# Fitting a minibinder to the UmuC domain of DNA polymerase IV

How can a small protein cover an oily surface while also satisfying the charged side chains and exposed backbone around it? That is the problem posed by this site on the UmuC domain of DNA polymerase IV from Actinobacillus pleuropneumoniae serotype 5b. The 75-residue binder meets it with an N-terminal loop and two helices.

Target sequence: IIHIDMDCFYAAIEMRENPALIGKPVAVGGSVEGRGVLTTCNYEARKFGLHSAMPTAQALKRCPNLILVPVNMPLYKAVSEQIHQIFRRYTDIVELLSLDEAYLDVTDCRQCSGSATWIAQEIRDAIWNELHLTASAGIAPLKFLAKIASDQNKPNGQFVISPENMTAFIYDLPLKKIPRVG

Starting binder: EPTFMEMIEDEEDRRRFLRLLARLEYALREARALRAAGMDGSPRRRRTRAEIRRTRRQISELLDRAEARYRRRHQ

Folding the sequences together gives this model.
């Protein structure tokens, strides 16, 4: 199982479209006037303690120089579809969690000598080369482990929990690391 | 601080979980070996694939029940 997670997806797309934003704190979200919240923010903005679901008004108080970009869902959906086309080069067994997150079952994929680690690297390379966006990946025997693994070397990295190491990894796993369980 | 294994409060469920992990490891290693031997389309490879799917489903079902019980007890 491969878990693919796009790095700061909406913000990364906006920075791709407007390179003047590179190096600045950027968030995508609703306006203060509309009582909006942030959907995502880049790593520059995260240094000020900003995160998704934070009220935009609060975000601007913490980061007065924050560049707020309105949500452009048609653009993000179009980019997500391009990413899905890349996935389908390797497997038809795709579980889409959101526009920026998916599980891929590559158990039957013959490409890359059947190496899920190599497949994940090729997918991430294709996303960068074709779309100029970065992604993180986790490779593991189970979906929940793959999702945990994708956080280990984020951003723009990947991490493998092999079948041989799976039980040992689980024994030391804090409950708080599991999404929706702690 | 609680661990993932402690979330599975029932001791028999913990033992079953560990057995399922071992079965999954074995099946994945067998699938890899059969591919390396050129037997990827064989009846044995198909049975191994089915075992992988079944074992993953059993793990998911066990964990869903354990999580639901844990949340009820610790909310």
């Amino acid at each position: 199982i491969i878990h693919i997670d796009m790095d700061c997806f909406y913000a990364a797309i906006e920075m791709r479209e407007n390179p003047a934003l590179i190096g600045k704190p950027v968030a995508v979200g609703g306006s203060v006037e509309g009582r909006g919240v942030l959907t995502t923010c880049n790593y520059e903005a995260r240094k000020f303690g900003l995160h998704s679901a934070m009220p935009t008004a609060q975000a601007l108080k913490r980061c007065p120089n924050l560049i707020l970009v309105p949500v452009n869902m048609p653009l993000y959906k179009a980019v997500s579809e391009q990413i899905h086309q890349i996935f389908r080069r390797y497997t038809d067994i795709v579980e889409l969690l959101s526009l920026d997150e998916a599980y891929l079952d590559v158990t039957d994929c013959r490409q890359c000598s059947g190496s899920a680690t190599w497949i994940a690297q090729e997918i991430r390379d294709a996303i960068w080369n074709e779309l100029h966006l970065t992604a993180s990946a986790g490779i593991a025997p189970l979906k929940f482990l793959a999702k945990i693994a994708s956080d280990q070397n984020k951003p723009n990295g990947q991490f493998v929990i092999s079948p041989e190491n799976m039980t040992a990894f689980i024994y030391d796993l804090p409950l708080k690391k599991i999404p929706r369980v702690g | 601080e609680p661990t993932f294994m402690e979330m599975i409060e029932d001791e028999e469920d913990r033992r079953r979980f560990l057995r399922l992990l071992a079965r999954l490891e074995y099946a994945l290693r067998e699938a890899r070996a059969l591919r390396a031997a050129g037997m990827d389309g064989s009846p044995r490879r198909r049975r191994t694939r089915a075992e992988i799917r079944r074992t993953r489903r059993q793990i998911s079902e066990l964990l869903d029940r354990a999580e639901a019980r844990y949340r009820r007890r610790h909310q």

All structures and binding changes here are computed, and none has been confirmed by measurement. Each round mutates the current lead, meaning the best binder so far.

## Round 1: F4L+E11P

Q: Binder F4, in the N-terminal loop, nestles against target F144, I170, L173 and I178. E11, in helix 1, has no lasting contact. What does F4L+E11P do to affinity?

A: It raises predicted affinity slightly and becomes the current lead. The smaller L4 keeps target F144, I178 and a backbone hydrogen bond to L173, while P11 stays off the interface. The contacts do not explain the gain.

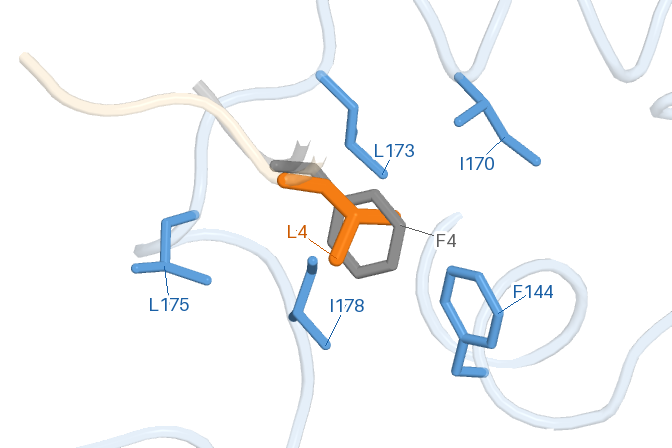
F4L beside target F144, I170, L173 and I178, with the old side chain gray, the new one orange and target residues blue. Throughout, dashed lines are the polar contacts of just the one model drawn; the discussion ignores those that don't recur across predictions.

## Round 2: E25T+E51A

Q: Binder E25, in helix 1, rests on target P163 and E164. E51, in helix 2, has no steady partner. Does E25T+E51A tighten or loosen binding?

A: Seemingly neither, by prediction, so the lead stands. T25 hydrogen-bonds to the backbone of target P163, but binder R45 loses its salt bridge to target D108, perhaps an even trade.

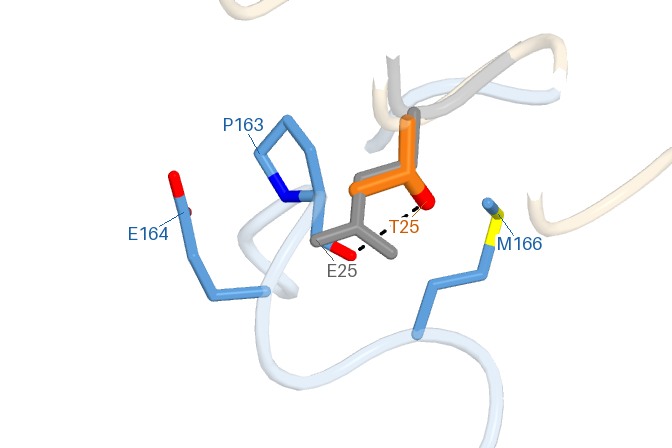
E25T beside target P163, E164 and M166.

## Round 3: L4F+E6D

Q: Binder L4 touches target F144 and I178, while its loop neighbour E6 is unengaged. Would L4F+E6D bind better or worse than the current lead?

A: About the same in the model, and the pair is dropped. The ring regains target I170 and L173, yet leucine apparently fills this hydrophobic patch well enough.

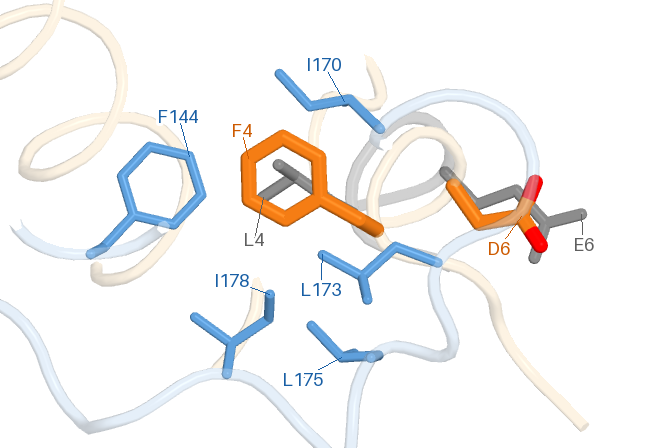
L4F+E6D with target F144, I170, L173 and I178.

## Round 4: F17Y+E25H

Q: In binder helix 1, F17 touches target I170, and E25 touches P163 and E164. Does F17Y+E25H make the binder less sticky?

A: Yes, far less by prediction, so it is discarded. Both new side chains keep the old partners, although binder R29 and R32 lose target E164, and L24 loses target M166. A polar group may be awkwardly placed, but the contacts neither explain so large a drop nor single out one mutation.

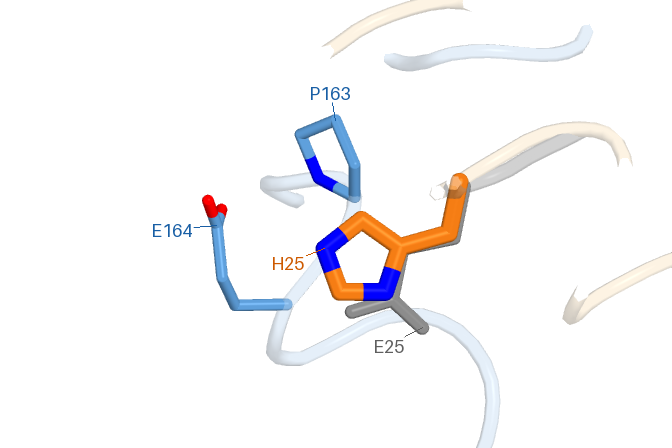
E25H beside target P163 and E164.

## Round 5: E25T+R49I

Q: Binder E25 lies against target P163 and E164, and R49, in helix 2, forms a salt bridge with target D108. Would you expect E25T+R49I to destabilise the complex?

A: No, it is predicted to be slightly more stable, and both mutations carry forward. T25 bonds to the backbone of target P163, and I49 grazes T107 and D108. Binder I52 now reaches target T107, and binder R53 pairs with target D105, which may repay the lost bridge. Round 2 hints that E25T alone is not enough.

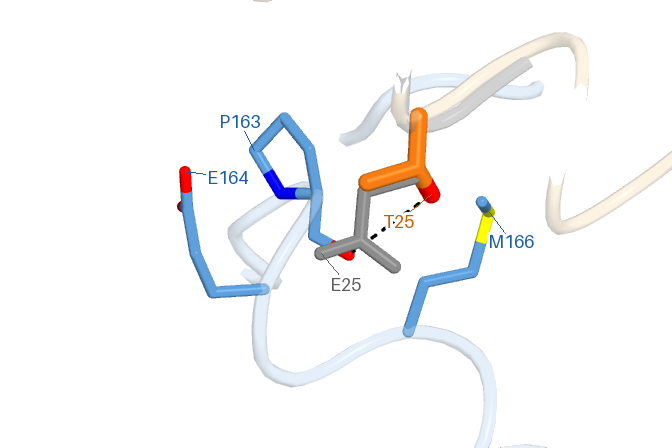
E25T with target P163, E164 and M166.

## Round 6: R29H+E67A

Q: Binder R29, in helix 1, pairs with target E164. E67, in helix 2, leans on target R180 and V181. Is R29H+E67A a good or bad idea for binding?

A: Neither, really. Predicted binding holds steady, as does the lead. H29 hydrogen-bonds to target E164, possibly standing in for the salt bridge, and A67 retains V181.

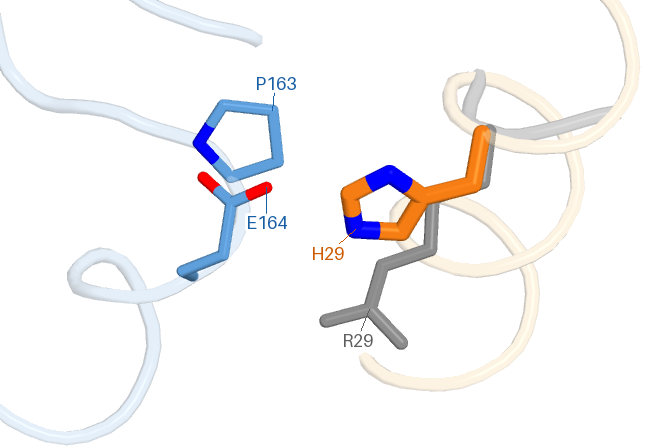
R29H beside target P163 and E164.

## Round 7: T48V+E67A

Q: In binder helix 2, T48 has no regular contact, while E67 touches target R180 and V181. What does T48V+E67A do to affinity?

A: It leaves computed affinity about unchanged and is not kept. V48 stays unengaged, and A67 again holds only target V181, suggesting that the glutamate is dispensable.

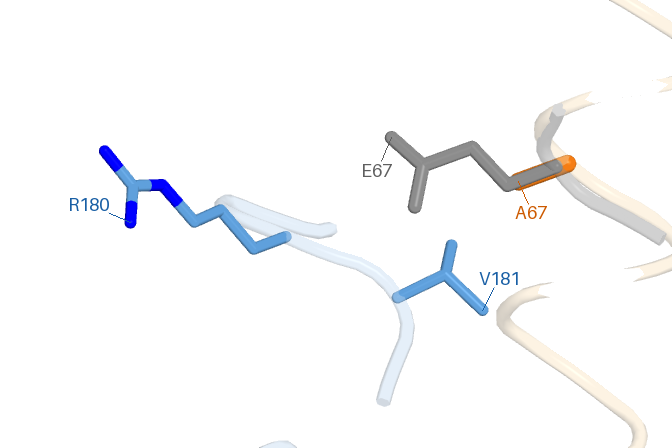
E67A beside target R180 and V181.

## Round 8: T3Y+I49H+R71D

Q: Binder loop residue T3 touches target L173. In helix 2, I49 skims target T107 and D108, and R71 skims R180. Does T3Y+I49H+R71D tighten or loosen binding?

A: Neither, by the look of the prediction, and the lead remains. Y3 adds target D172, H49 hydrogen-bonds to D108, and D71 lets go. Such polar contacts may gain little over contact with water.

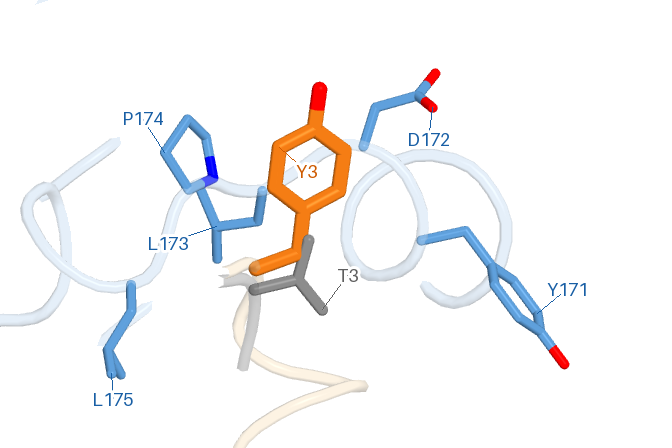
T3Y beside target D172 and L173.

## Round 9: F17E+R35I

Q: In binder helix 1, F17 touches target I170, while R35 meets target R110 and hydrogen-bonds to the C109 backbone. Would F17E+R35I bind better or worse?

A: It is modelled as about equal and is set aside. E17 loses I170, and I35 only brushes the target loop around R110. Binder L4 and M5 now touch I170, which may compensate for the missing ring.

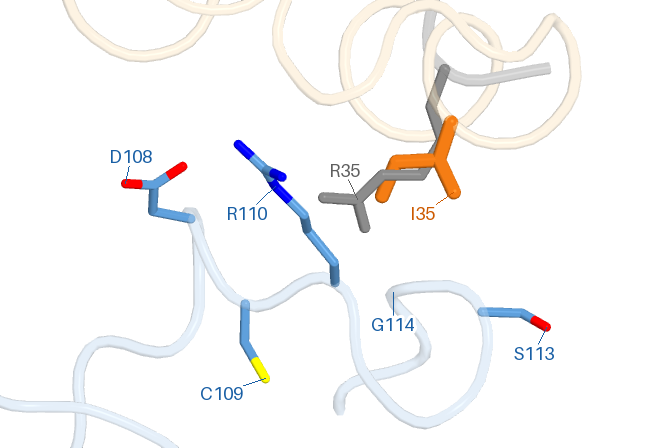
R35I beside target C109, R110, S113 and G114.

## Round 10: L4F+T25R

Q: Binder L4 sits on target F144 and I178, and T25 bonds to the backbone of target P163. With L4F+T25R, is the binder less sticky?

A: No, it is predicted to be about as sticky, so the lead stays. F4 regains target I170 and L173. R25 still touches P163 but bonds to target T167, perhaps exchanging one hydrogen bond for a comparable one.

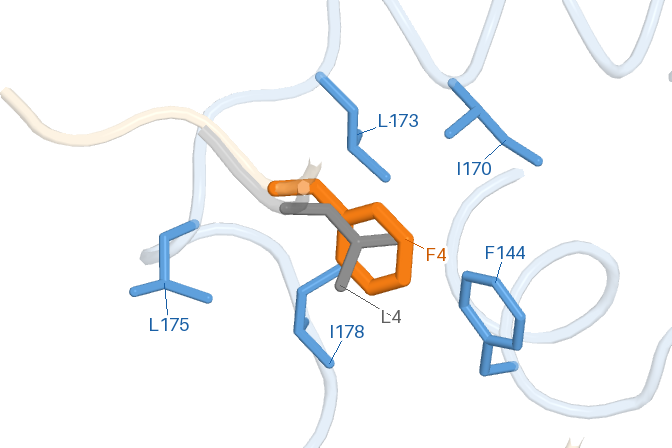
L4F among target F144, I170, L173 and I178.

## Round 11: E1G+R29H+R54E

Q: The binder's terminal E1 forms a salt bridge with target K176, as R29 does with target E164. R54, in helix 2, has no stable partner. Would you expect E1G+R29H+R54E to destabilise the complex?

A: No, the model favors it plainly, making it the current lead. None of the new residues holds a steady target contact here, so contacts cannot explain the gain. The lost salt bridges were probably worth little.

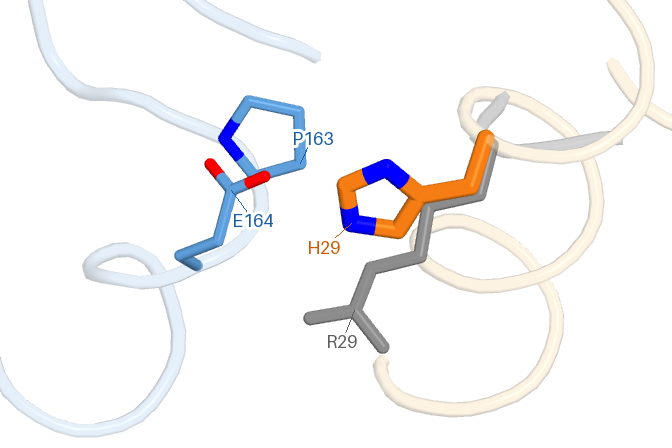
R29H with target P163 and E164.

## Round 12: D40A+R53W

Q: Binder D40, in the loop between the helices, pairs with target R110 but lies near the similarly charged D108. R53, in helix 2, pairs with target D105. Is D40A+R53W a good or bad idea?

A: A modestly good one: predicted affinity rises slightly, and both mutations are kept. A40 hydrogen-bonds to target R110 through its backbone. W53 lies against target I93 and D105 and hydrogen-bonds to the latter. Reduced repulsion, added packing or both could be responsible.

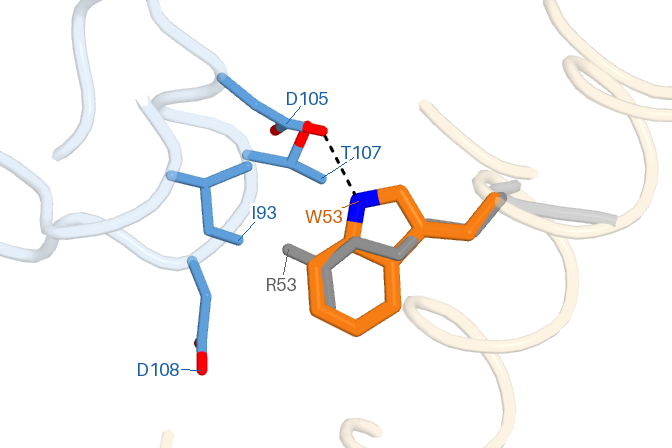
R53W beside target I93, D105 and T107.

## Round 13: P2E+T3R+R35T

Q: Binder loop residues P2 and T3 touch target L175 and L173, respectively, and R35 now rests on target S113 and G114. What does P2E+T3R+R35T do to affinity?

A: Predicted affinity hardly moves, and the lead is retained. E2 preserves the backbone hydrogen bond to target L175, which seemingly needs no proline. R3 bonds to the backbone of target D172, while T35 makes only glancing contact.

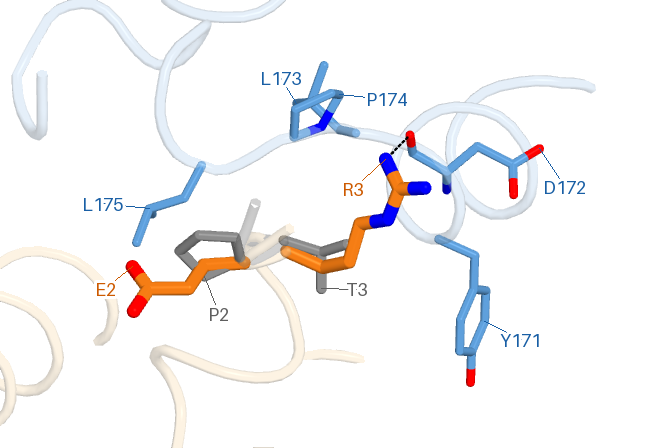
P2E+T3R beside target D172, L173 and L175.

## Round 14: W53H+S60E

Q: In binder helix 2, W53 covers target I93 and D105, while S60 grazes R180. Does W53H+S60E tighten or loosen binding?

A: Seemingly neither in the model, so neither mutation stays. H53 scarcely reaches target D105, but E60 gains a salt bridge with target K143, possibly offsetting the lost packing.

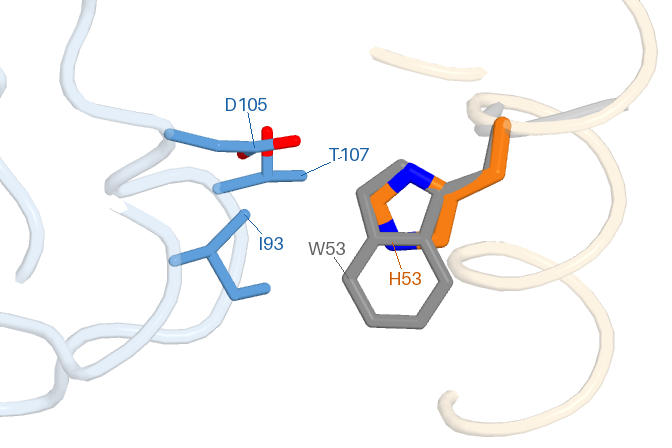
W53H beside target I93, D105 and T107.

## Round 15: T25I+E67A

Q: Binder T25 bonds to the backbone of target P163, and E67 touches target R180 and V181. Would T25I+E67A bind better or worse than the current lead?

A: About the same is predicted, leaving the lead in place. A67 keeps target V181. I25 gives up the hydrogen bond but touches target P163 and M166, so nonpolar contact may serve equally well.

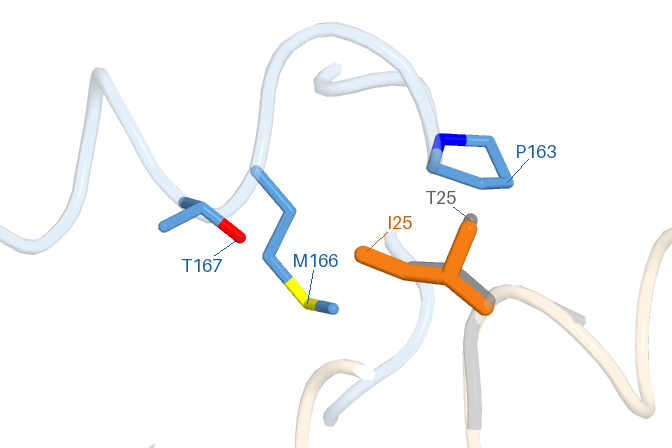
T25I beside target P163, M166 and T167.

## Round 16: W53F+R69Q

Q: Binder W53 touches target I93 and hydrogen-bonds to D105. R69, further along helix 2, has no steady contact. Does W53F+R69Q make the binder less sticky?

A: No, it is computed to be about as sticky, and the lead holds. Q69 remains unengaged. F53 keeps both target partners without the hydrogen bond, suggesting that this bond adds little.

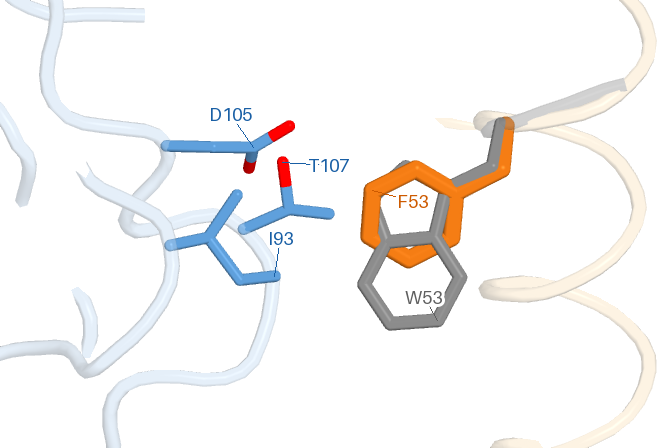
W53F beside target I93, D105 and T107.

## What this target wants

The best design comes from round 12 and carries E1G+F4L+E11P+E25T+R29H+D40A+R49I+R53W+R54E. It is predicted to bind far better than the start, with a confidently modelled interface in which H29 does hydrogen-bond to target E164.

Final binder: GPTLMEMIEDPEDRRRFLRLLARLTYALHEARALRAAGMAGSPRRRRTIAEIWETRRQISELLDRAEARYRRRHQ

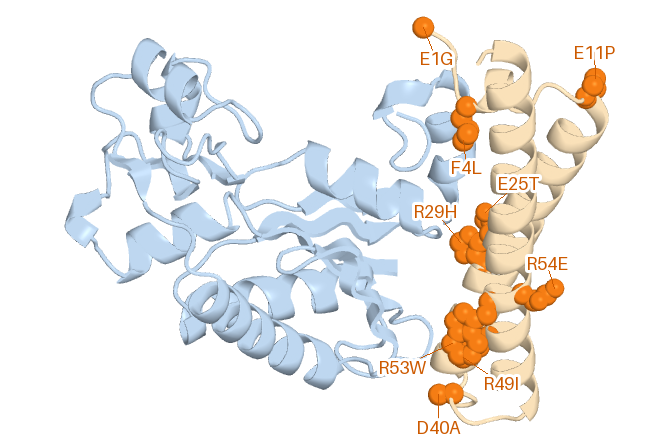
The final complex, with the target pale blue, the binder pale orange and side chains that differ from the start as orange spheres.

The predictions favor a binder loop whose backbone, at positions 2 and 4, pairs with target L175 and L173, with leucine or phenylalanine at 4 against F144 and I178. Nonpolar binder L18, L21, L24, L28, I59 and L63 cover target P141, L142, F144, P163, M166, I170 and Y171, while binder R56 bonds to target D105, T107 and P141. These helix positions are never mutated, so their importance is inferred from contacts alone.

Near target D105 to R110, the favored combination has alanine at binder position 40, isoleucine at 49 and an aromatic ring at 53, though none is tested alone. Position 25 accepts threonine, isoleucine or arginine against target P163. The predictions argue against combining tyrosine at 17 with histidine at 25, and against guarding every salt bridge, since several disappear as modelled binding improves.